A tyrosine at the start of a helix stands out on the target, an EMYY motif lipoprotein from Salinicoccus. Around it lie nonpolar helical side chains, bordered by two acidic loops. The binder is a 93-residue miniprotein.

Target sequence: MTMRKRSVLSGAAVSILLLSGCSNDIESIQQALADTEEKQNSTVAELQQVIELESQLQSAFQTDISEDEDLSSFTDGSAAVFNNIDERKQSVENLESISSELSEQTERFAEIDVQSVSEETVNDVTDTLGSLSGSVDEFAATYEADLEQQASYFESLGQDDTTYETFETGIASINDNREATQSLLVDLDAEIDALQTLKSDLSSQLDAAADD

Starting binder: MDSDEFVEEMKKEIEELAGKDEPVTEKYKYKLGNAEITVEIYLEENDKGKLVLKAKIEIKEEEDVTPEERKEARRIVKRILRYVQYMYFKRNP

The predicted pose of the binder on its target:
């Protein structure tokens, strides 16, 4: 019982921890920024892929119905719209993985013992990064549900009892979901821009600290 | 008039109607033995004042309809429906 007080309170141990903390915080923040930029770039790339593929859906559908006299390609899954949906599903899965990685970076920033740069700037990066991770999750979950609904509607066009109401209902639902998704994309774009500004600020502080 | 000729005639009628700039409704019937296909195509203003292509396609079966007649009637309906969908997007890209 007598040994616990002596080993923890050494002044020399405190000095060693301070030196390690200063070297560790600059190098740790630099690595966290580099990893975060990689994940941010991956996020943008997957979102751009989704937007590009979504812009192609109507053209794919027009091709499918122009070449298919009895809508059989919607029954057997060969219609181009299903490939388009599958490619967008892959991007959604990638975004879910990226969101988990962004959440890991948020925890990484939160654990850094800040000595060499503004604690406020590190906290702002951490908060914005956590918000971005949550927004990516919300987009991915919402968009995945939309994609499953789209696949179901296109499959229903191949059924023997398909009607014009099946088509009209499906198109209306796709258009309504697009409006909700667009709102989420606007929010994501704003958060990505805010994060980029904060990372540039922090990078400048790190450059100044390293010169010292 | 056989079923292929009817489908081709319907494509022409849908294309002509989709090119109009005022509300219009056209109704067509085709009898395939003991099955009767009714096709109603129309341009109708939505609540924003835009003309939207719409259709209502029904099969009426009489007592003695055969499985072959039923299958062919469904096939005719699908081919007409496909062309309505095609013209819908061509009108509203």
């Amino acid at each position: 019982m007598t040994m616990r007080k002596r080993s923890v309170l050494s002044g020399a141990a405190v000095s060693i921890l301070l030196l390690s903390g200063c070297s560790n915080d600059i190098e740790s923040i630099q690595q966290a920024l580099a990893d975060t930029e990689e994940k941010q770039n991956s996020t943008v790339a997957e979102l751009q892929q989704v937007i590009e593929l979504e812009s192609q859906l109507q053209s794919a559908f027009q091709t499918d119905i122009s070449e298919d006299e009895d809508l059989s390609s919607f029954t057997d899954g060969s219609a181009a719209v299903f490939n388009n949906i599958d490619e967008r599903k892959q991007s959604v899965e990638n975004l879910e993985s990226i969101s988990s990685e962004l959440s890991e970076q948020t925890e990484r920033f939160a654990e850094i013992d800040v000595q060499s740069v503004s604690e406020e700037t590190v906290n702002d990066v951490t908060d914005t990064l956590g918000s971005l991770s949550g927004s990516v999750d919300e987009f991915a979950a919402t968009y995945e549900a939309d994609l499953e609904q789209q696949a179901s509607y296109f499959e229903s066009l191949g059924q023997d009892d398909t009607t014009y109401e099946t088509f009209e209902t499906g198109i209306a639902s796709i258009n309504d979901n697009r409006e909700a998704t667009q709102s989420l994309l606007v929010d994501l774009d704003a958060e990505i821009d805010a994060l980029q500004t904060l990372k540039s600020d922090l990078s400048s502080q790190l450059d100044a600290a390293a010169d010292d | 008039m056989d079923s292929d000729e009817f489908v081709e005639e319907m494509k022409k009628e849908i294309e002509e109607l989709a090119g109009k700039d005022e509300p219009v409704t056209e109704k067509y019937k085709y009898k395939l033995g003991n099955a009767e296909i009714t096709v109603e195509i129309y341009l109708e203003e939505n609540d924003k004042g835009k003309l939207v292509l719409k259709a209502k396609i029904e099969i009426k079966e009489e007592e003695d309809v055969t499985p072959e007649e039923r299958k062919e009637a469904r096939r005719i309906v699908k081919r007409i429906l496909r062309y309505v969908q095609y013209m819908y997007f061509k009108r509203n890209p």

That tyrosine is the target's Tyr164. The binder meets it with its third strand and its second helix, which also runs across the rest of the site. Structures and outcomes here are computed, with each verdict resting on a modelled interface rather than an experiment. Each design is made from, and compared with, the best so far, called the parent sequence.

What happens with aspartate in place of Arg74, on the binder's second helix?

Result: The replacement is expected to reduce affinity greatly. Arg74 only grazes the target's Asp160, yet with aspartate the binder has no reliable placement. A likely reason is charge, since a positive side chain beside an acidic loop has become a negative one.

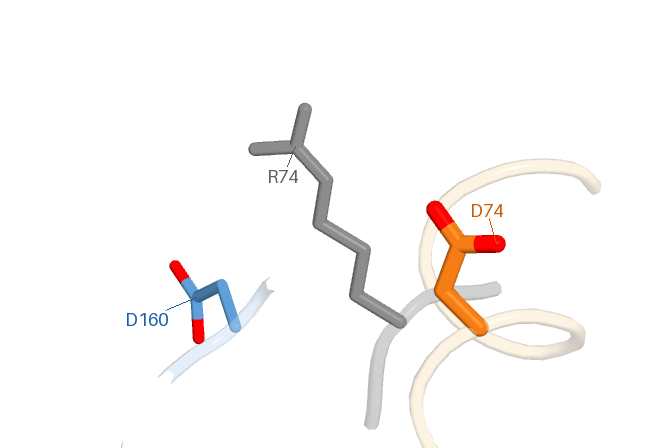
Aspartate (orange) in place of the binder's Arg74 (gray), with the target's Asp160 in blue. These views use one predicted model apiece and draw its polar contacts as dashes; the text follows the consensus of the predictions, so the two can differ.

How does isoleucine fare in place of Ala55, on the binder's third strand?

Result: It is expected to reduce affinity. Alanine's methyl group rests against the target's Tyr164, whereas the isoleucine design has no dependable modelled position. The larger, branched side chain may not fit so close to the ring.

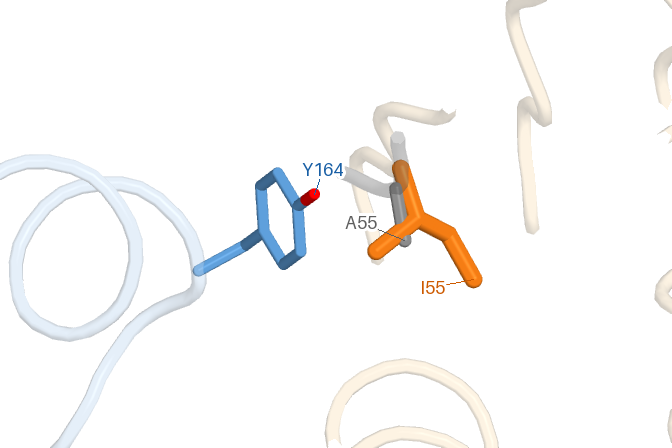
Isoleucine in place of the binder's Ala55, with the target's Tyr164.

What about aspartate in place of Leu81, on the binder's second helix?

Result: A large reduction in affinity is expected. Leucine lies against the target's Thr162, Thr163 and Tyr164, and with aspartate the complex becomes uncertain. Burying a carboxylate here would probably strip it of water without supplying a positive partner.

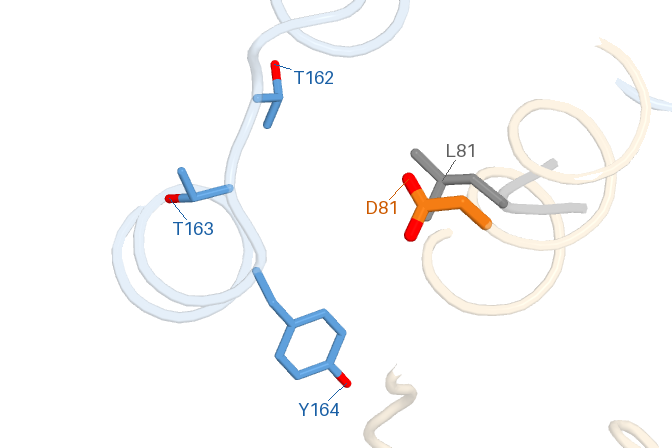
Aspartate in place of the binder's Leu81, with the target's Thr162, Thr163 and Tyr164.

Does leucine in place of Pro93, at the binder's C-terminus, change anything?

Result: Yes, it is expected to reduce affinity sharply. Proline merely brushes the target's Gln58, but the leucine design cannot be placed with confidence. So faint a contact does not explain the loss.

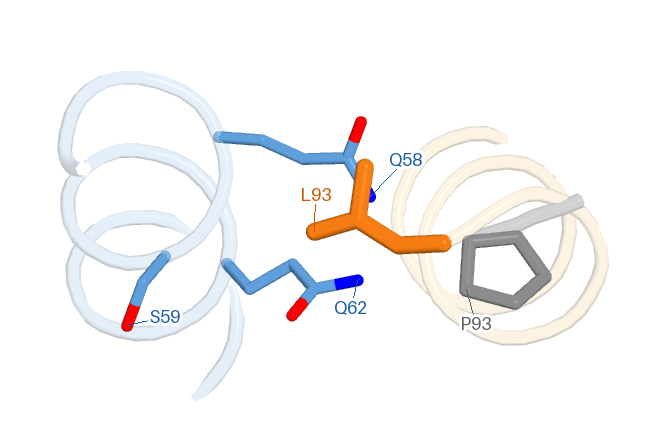
Leucine in place of the binder's Pro93, overlaid on the parent's pose, with the target's Gln58, Ser59 and Gln62.

What follows from threonine in place of Phe89, late in the binder's second helix?

Result: This design is expected to enhance affinity, and it becomes the parent sequence. Phenylalanine touches the target's Gln58, Phe61, Gln62 and Phe167. Threonine keeps only Phe61, while the binder's Asn92 gains a backbone hydrogen bond to the target's Gln58. The smaller side chain may let the end of the helix settle differently in this sequence.

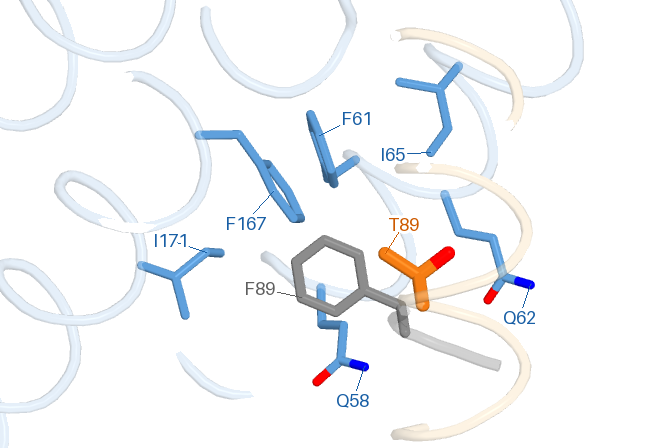
Threonine in place of the binder's Phe89, with target residues including Gln58, Phe61, Gln62 and Phe167.

What does tyrosine do in place of the binder's Leu81?

Result: Predicted affinity falls steeply. Tyrosine retains the target's Thr163 and Tyr164 but loses Thr162. Elsewhere, the binder's Gln85 reaches Tyr164 and its Arg79 leaves the target's Asp70, suggesting that the bulky ring nudges the helix out of position.

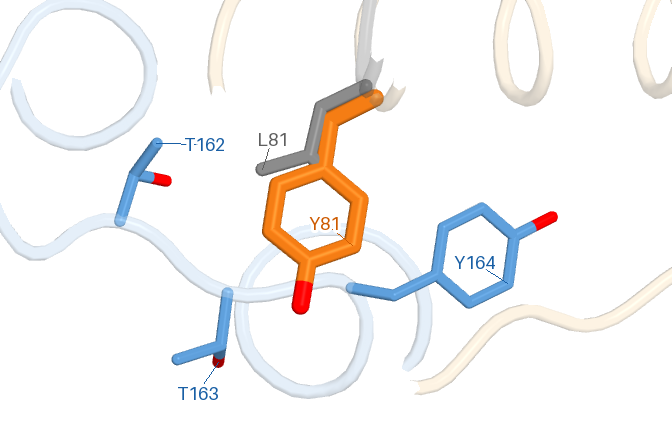
Tyrosine in place of the binder's Leu81, with the target's Thr162, Thr163 and Tyr164.

What if the binder has isoleucine in place of Lys54, on its third strand, together with asparagine in place of Leu81?

Result: The pair is expected to reduce affinity greatly, and no trustworthy arrangement emerges. In the parent, Lys54 leans on the target's Tyr164 and forms a salt bridge with its Glu168. Isoleucine cannot make that bridge, and asparagine puts a polar amide where leucine was packed. Either or both could be responsible.

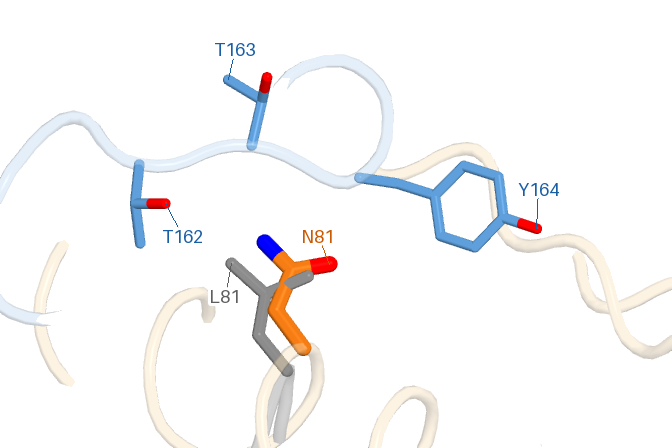
Asparagine in place of the binder's Leu81, with the target's Thr162, Thr163 and Tyr164.

How about phenylalanine in place of Leu53, on the same binder strand?

Result: Much weaker binding is predicted. The backbone hydrogen bond to the target's Tyr164 survives, while the binder's Lys78 trades packing against the target's Asp70 for a hydrogen bond to that residue's backbone. These small shifts leave the size of the loss unexplained.

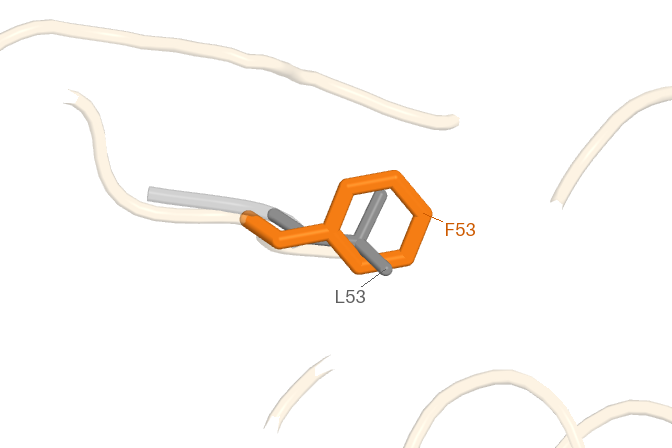
Phenylalanine in place of the binder's Leu53, with no target residue near enough to be drawn.

What comes of lysine in place of Arg75 and methionine in place of Leu81, both on the binder's second helix?

Result: Together they are expected to reduce affinity severely. Arg75 forms a salt bridge with the target's Asp70, whereas lysine finds no lasting partner. Methionine keeps leucine's neighbours, but the binder's Lys54 loses the target's Tyr164 and Glu168, and its Lys78 slips off Asp70. The lost salt bridges may matter, though neither replacement can be blamed alone.

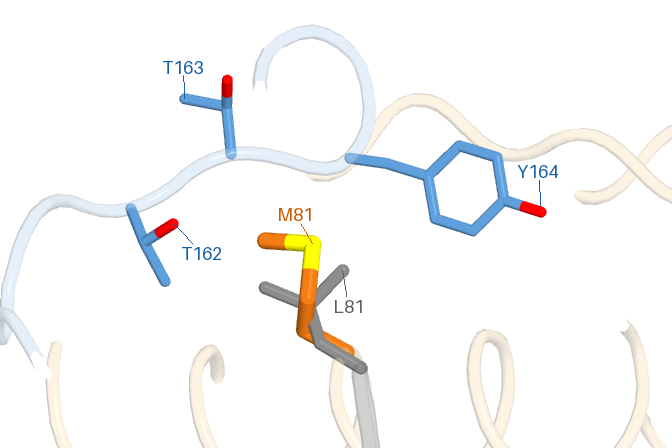
Methionine in place of the binder's Leu81, with the target's Thr162, Thr163 and Tyr164.

How does the binder fare with valine in place of Ile41, on its second strand, and tryptophan in place of Arg82, on its second helix?

Result: Expect a large reduction in affinity, with no convincing model of the complex. Ile41 has no consistent contact with the target. Arg82, however, hydrogen-bonds to the backbone of the target's Ile65 and Asp68 and lies along Ile65, Glu69 and Leu71. A rigid indole is unlikely to reproduce that network, which makes tryptophan the likelier cause, although valine could disturb the fold.

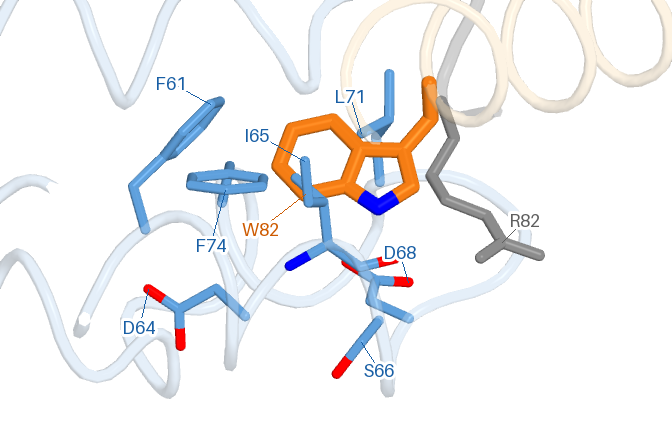
Tryptophan in place of the binder's Arg82, overlaid on the parent's pose, with target residues including Ile65, Ser66, Asp68 and Leu71.

What is the effect of arginine in place of Tyr88, further along that binder helix?

Result: It is expected to reduce affinity by a wide margin. Tyrosine sits against the target's Phe167, and with arginine the binder's position is unresolved. A flexible, charged chain seems a poor substitute for a ring on this nonpolar surface.

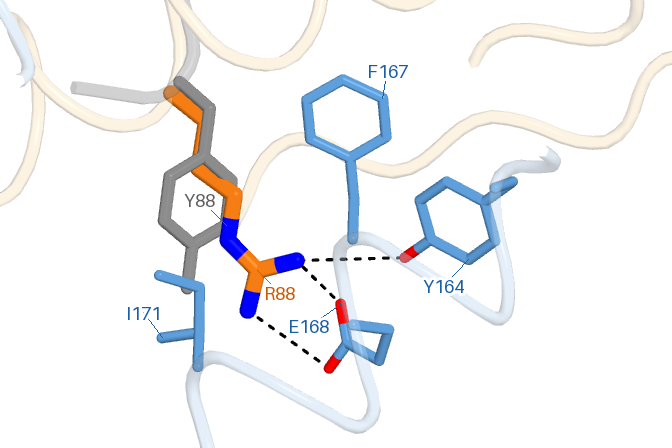
Arginine in place of the binder's Tyr88, with the target's Tyr164, Phe167, Glu168 and Ile171.

And leucine in place of the binder's Tyr88?

Result: Again, predicted affinity drops greatly. The ring that met the target's Phe167 is gone, and the docking is uncertain. Since leucine is nonpolar, hydrophobicity alone appears insufficient, and tyrosine's shape, reach or hydroxyl may be needed.

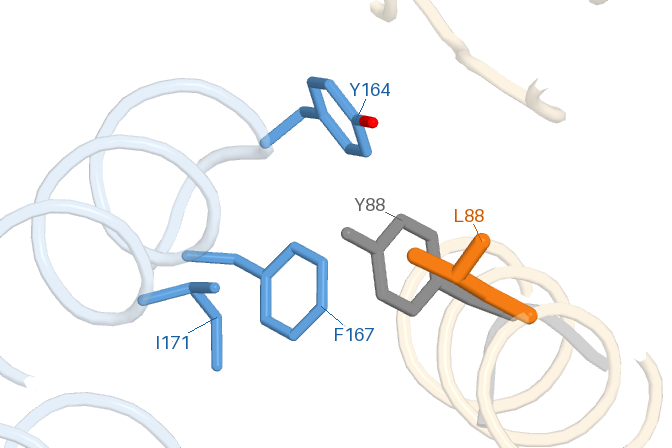
Leucine in place of the binder's Tyr88, with the target's Tyr164, Phe167 and Ile171.

What happens with phenylalanine in place of the binder's Gln85, one helical turn earlier?

Result: The replacement is expected to enhance affinity greatly, and it joins Thr89 in the parent sequence. Glutamine touches only the target's Phe167, while phenylalanine nestles among Leu71, Leu157, Tyr164 and Phe167. Filling this nonpolar pocket apparently outweighs the losses elsewhere: the binder's Ala55 parts from Tyr164, and its Arg79 gives up a salt bridge with the target's Glu69.

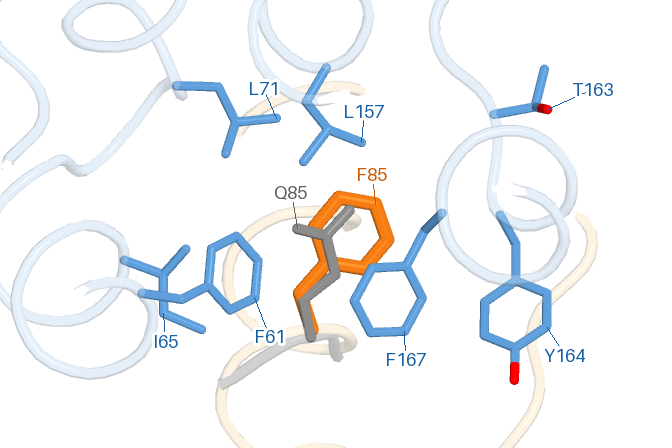
Phenylalanine in place of the binder's Gln85, with target residues including Leu71, Leu157, Tyr164 and Phe167.

What about tryptophan in place of Arg79, on the same binder helix?

Result: This is expected to reduce affinity. Arginine rests on the target's Asp70, and tryptophan moves to Glu69. The binder's Arg74 also loses the target's Asp160, and its Lys78 and Phe85 lose the target's Leu71. This acidic edge probably suits a positive side chain better than a bulky neutral one.

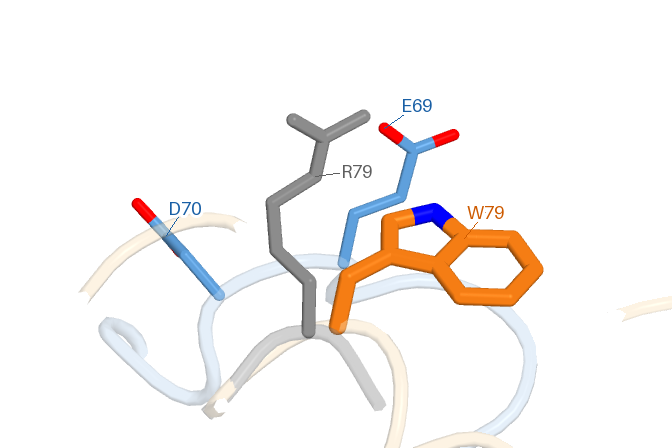
Tryptophan in place of the binder's Arg79, with the target's Glu69 and Asp70.

How does alanine do in place of the binder's Leu81?

Result: It is expected to leave affinity about the same, so the parent sequence keeps leucine. Alanine holds the target's Thr163 and Tyr164 and exchanges Thr162 for Phe167. The binder's Lys54 and Lys78 lose their salt bridges, but its Ala55 regains Tyr164 and its Lys11 pairs with the target's Glu69, which also comes near the binder's like-charged Glu8. These changes may roughly cancel.

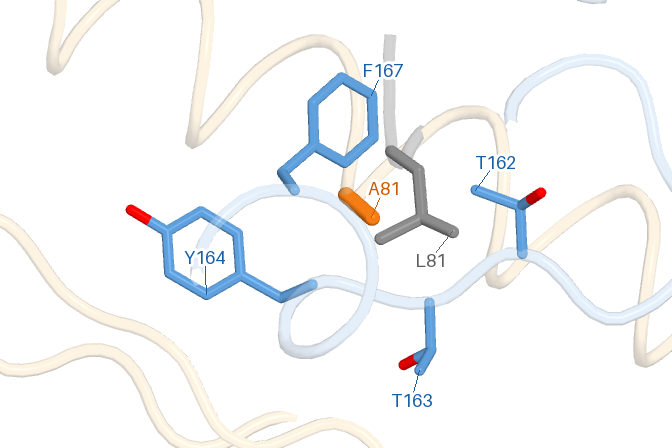
Alanine in place of the binder's Leu81, with the target's Thr162, Thr163, Tyr164 and Phe167.

What if the binder's second helix takes threonine in place of Lys78 and phenylalanine in place of Thr89?

Result: The combination is expected to enhance affinity, and both replacements are kept. Threonine stays against the target's Asp70 and Leu71, but lacks lysine's salt bridge with Asp160 and hydrogen bond to the Gly158 backbone. The restored phenylalanine extends beyond the target's Phe61 and Gln62 to Gln58, Ile65, Phe167 and Ile171. The binder's Arg74 gains a hydrogen bond to the Asp160 backbone, its Arg79 recovers the Glu69 salt bridge, and its Phe85 reaches Ile65. Phe89 may fit better now that Phe85 is beside it, but its effect cannot be separated from that of Thr78.

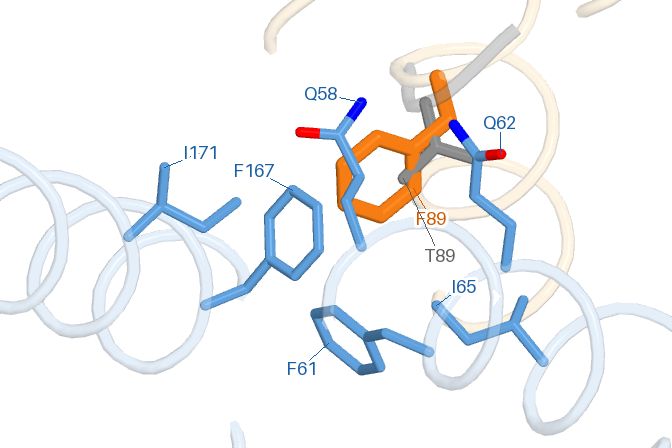
Phenylalanine in place of the binder's Thr89, with the target's Gln58, Phe61, Gln62, Ile65, Phe167 and Ile171.

This design is the best overall and is expected to bind far more tightly than the start. It differs only by threonine in place of Lys78 and phenylalanine in place of Gln85, and its interface is modelled with confidence.

Final binder: MDSDEFVEEMKKEIEELAGKDEPVTEKYKYKLGNAEITVEIYLEENDKGKLVLKAKIEIKEEEDVTPEERKEARRIVTRILRYVFYMYFKRNP

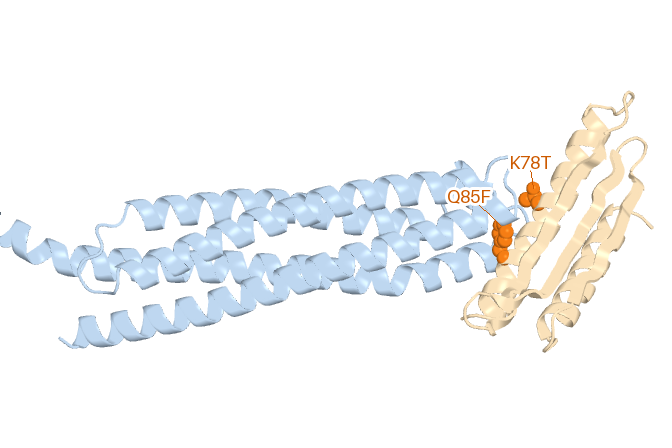
The final complex, with the target pale blue, the binder pale orange and the changed side chains, Thr78 and Phe85, as orange spheres.

What, then, does this target want from a binder? The predictions favor a helix with an aromatic face: Phe85 among the target's Ile65, Leu71, Tyr164 and Phe167, and Tyr88 against Phe167. Binder position 89 seems to depend on context, with threonine preferred alongside Gln85 and phenylalanine present in the best design. Position 81 suits a modest nonpolar side chain, leucine or alanine.

Around that core, the predictions favor binder arginines at 74 and 79, and probably 75 and 82, facing the acidic loops. They also favor leaving the third strand intact, with Leu53 hydrogen-bonded through its backbone to the target's Tyr164, Lys54 paired with the target's Glu168, and a small residue at 55. They disfavor aspartate at 74 or 81, large rings at 53, 79 or 81, and the tested substitutes for the binder's Tyr88 and Pro93.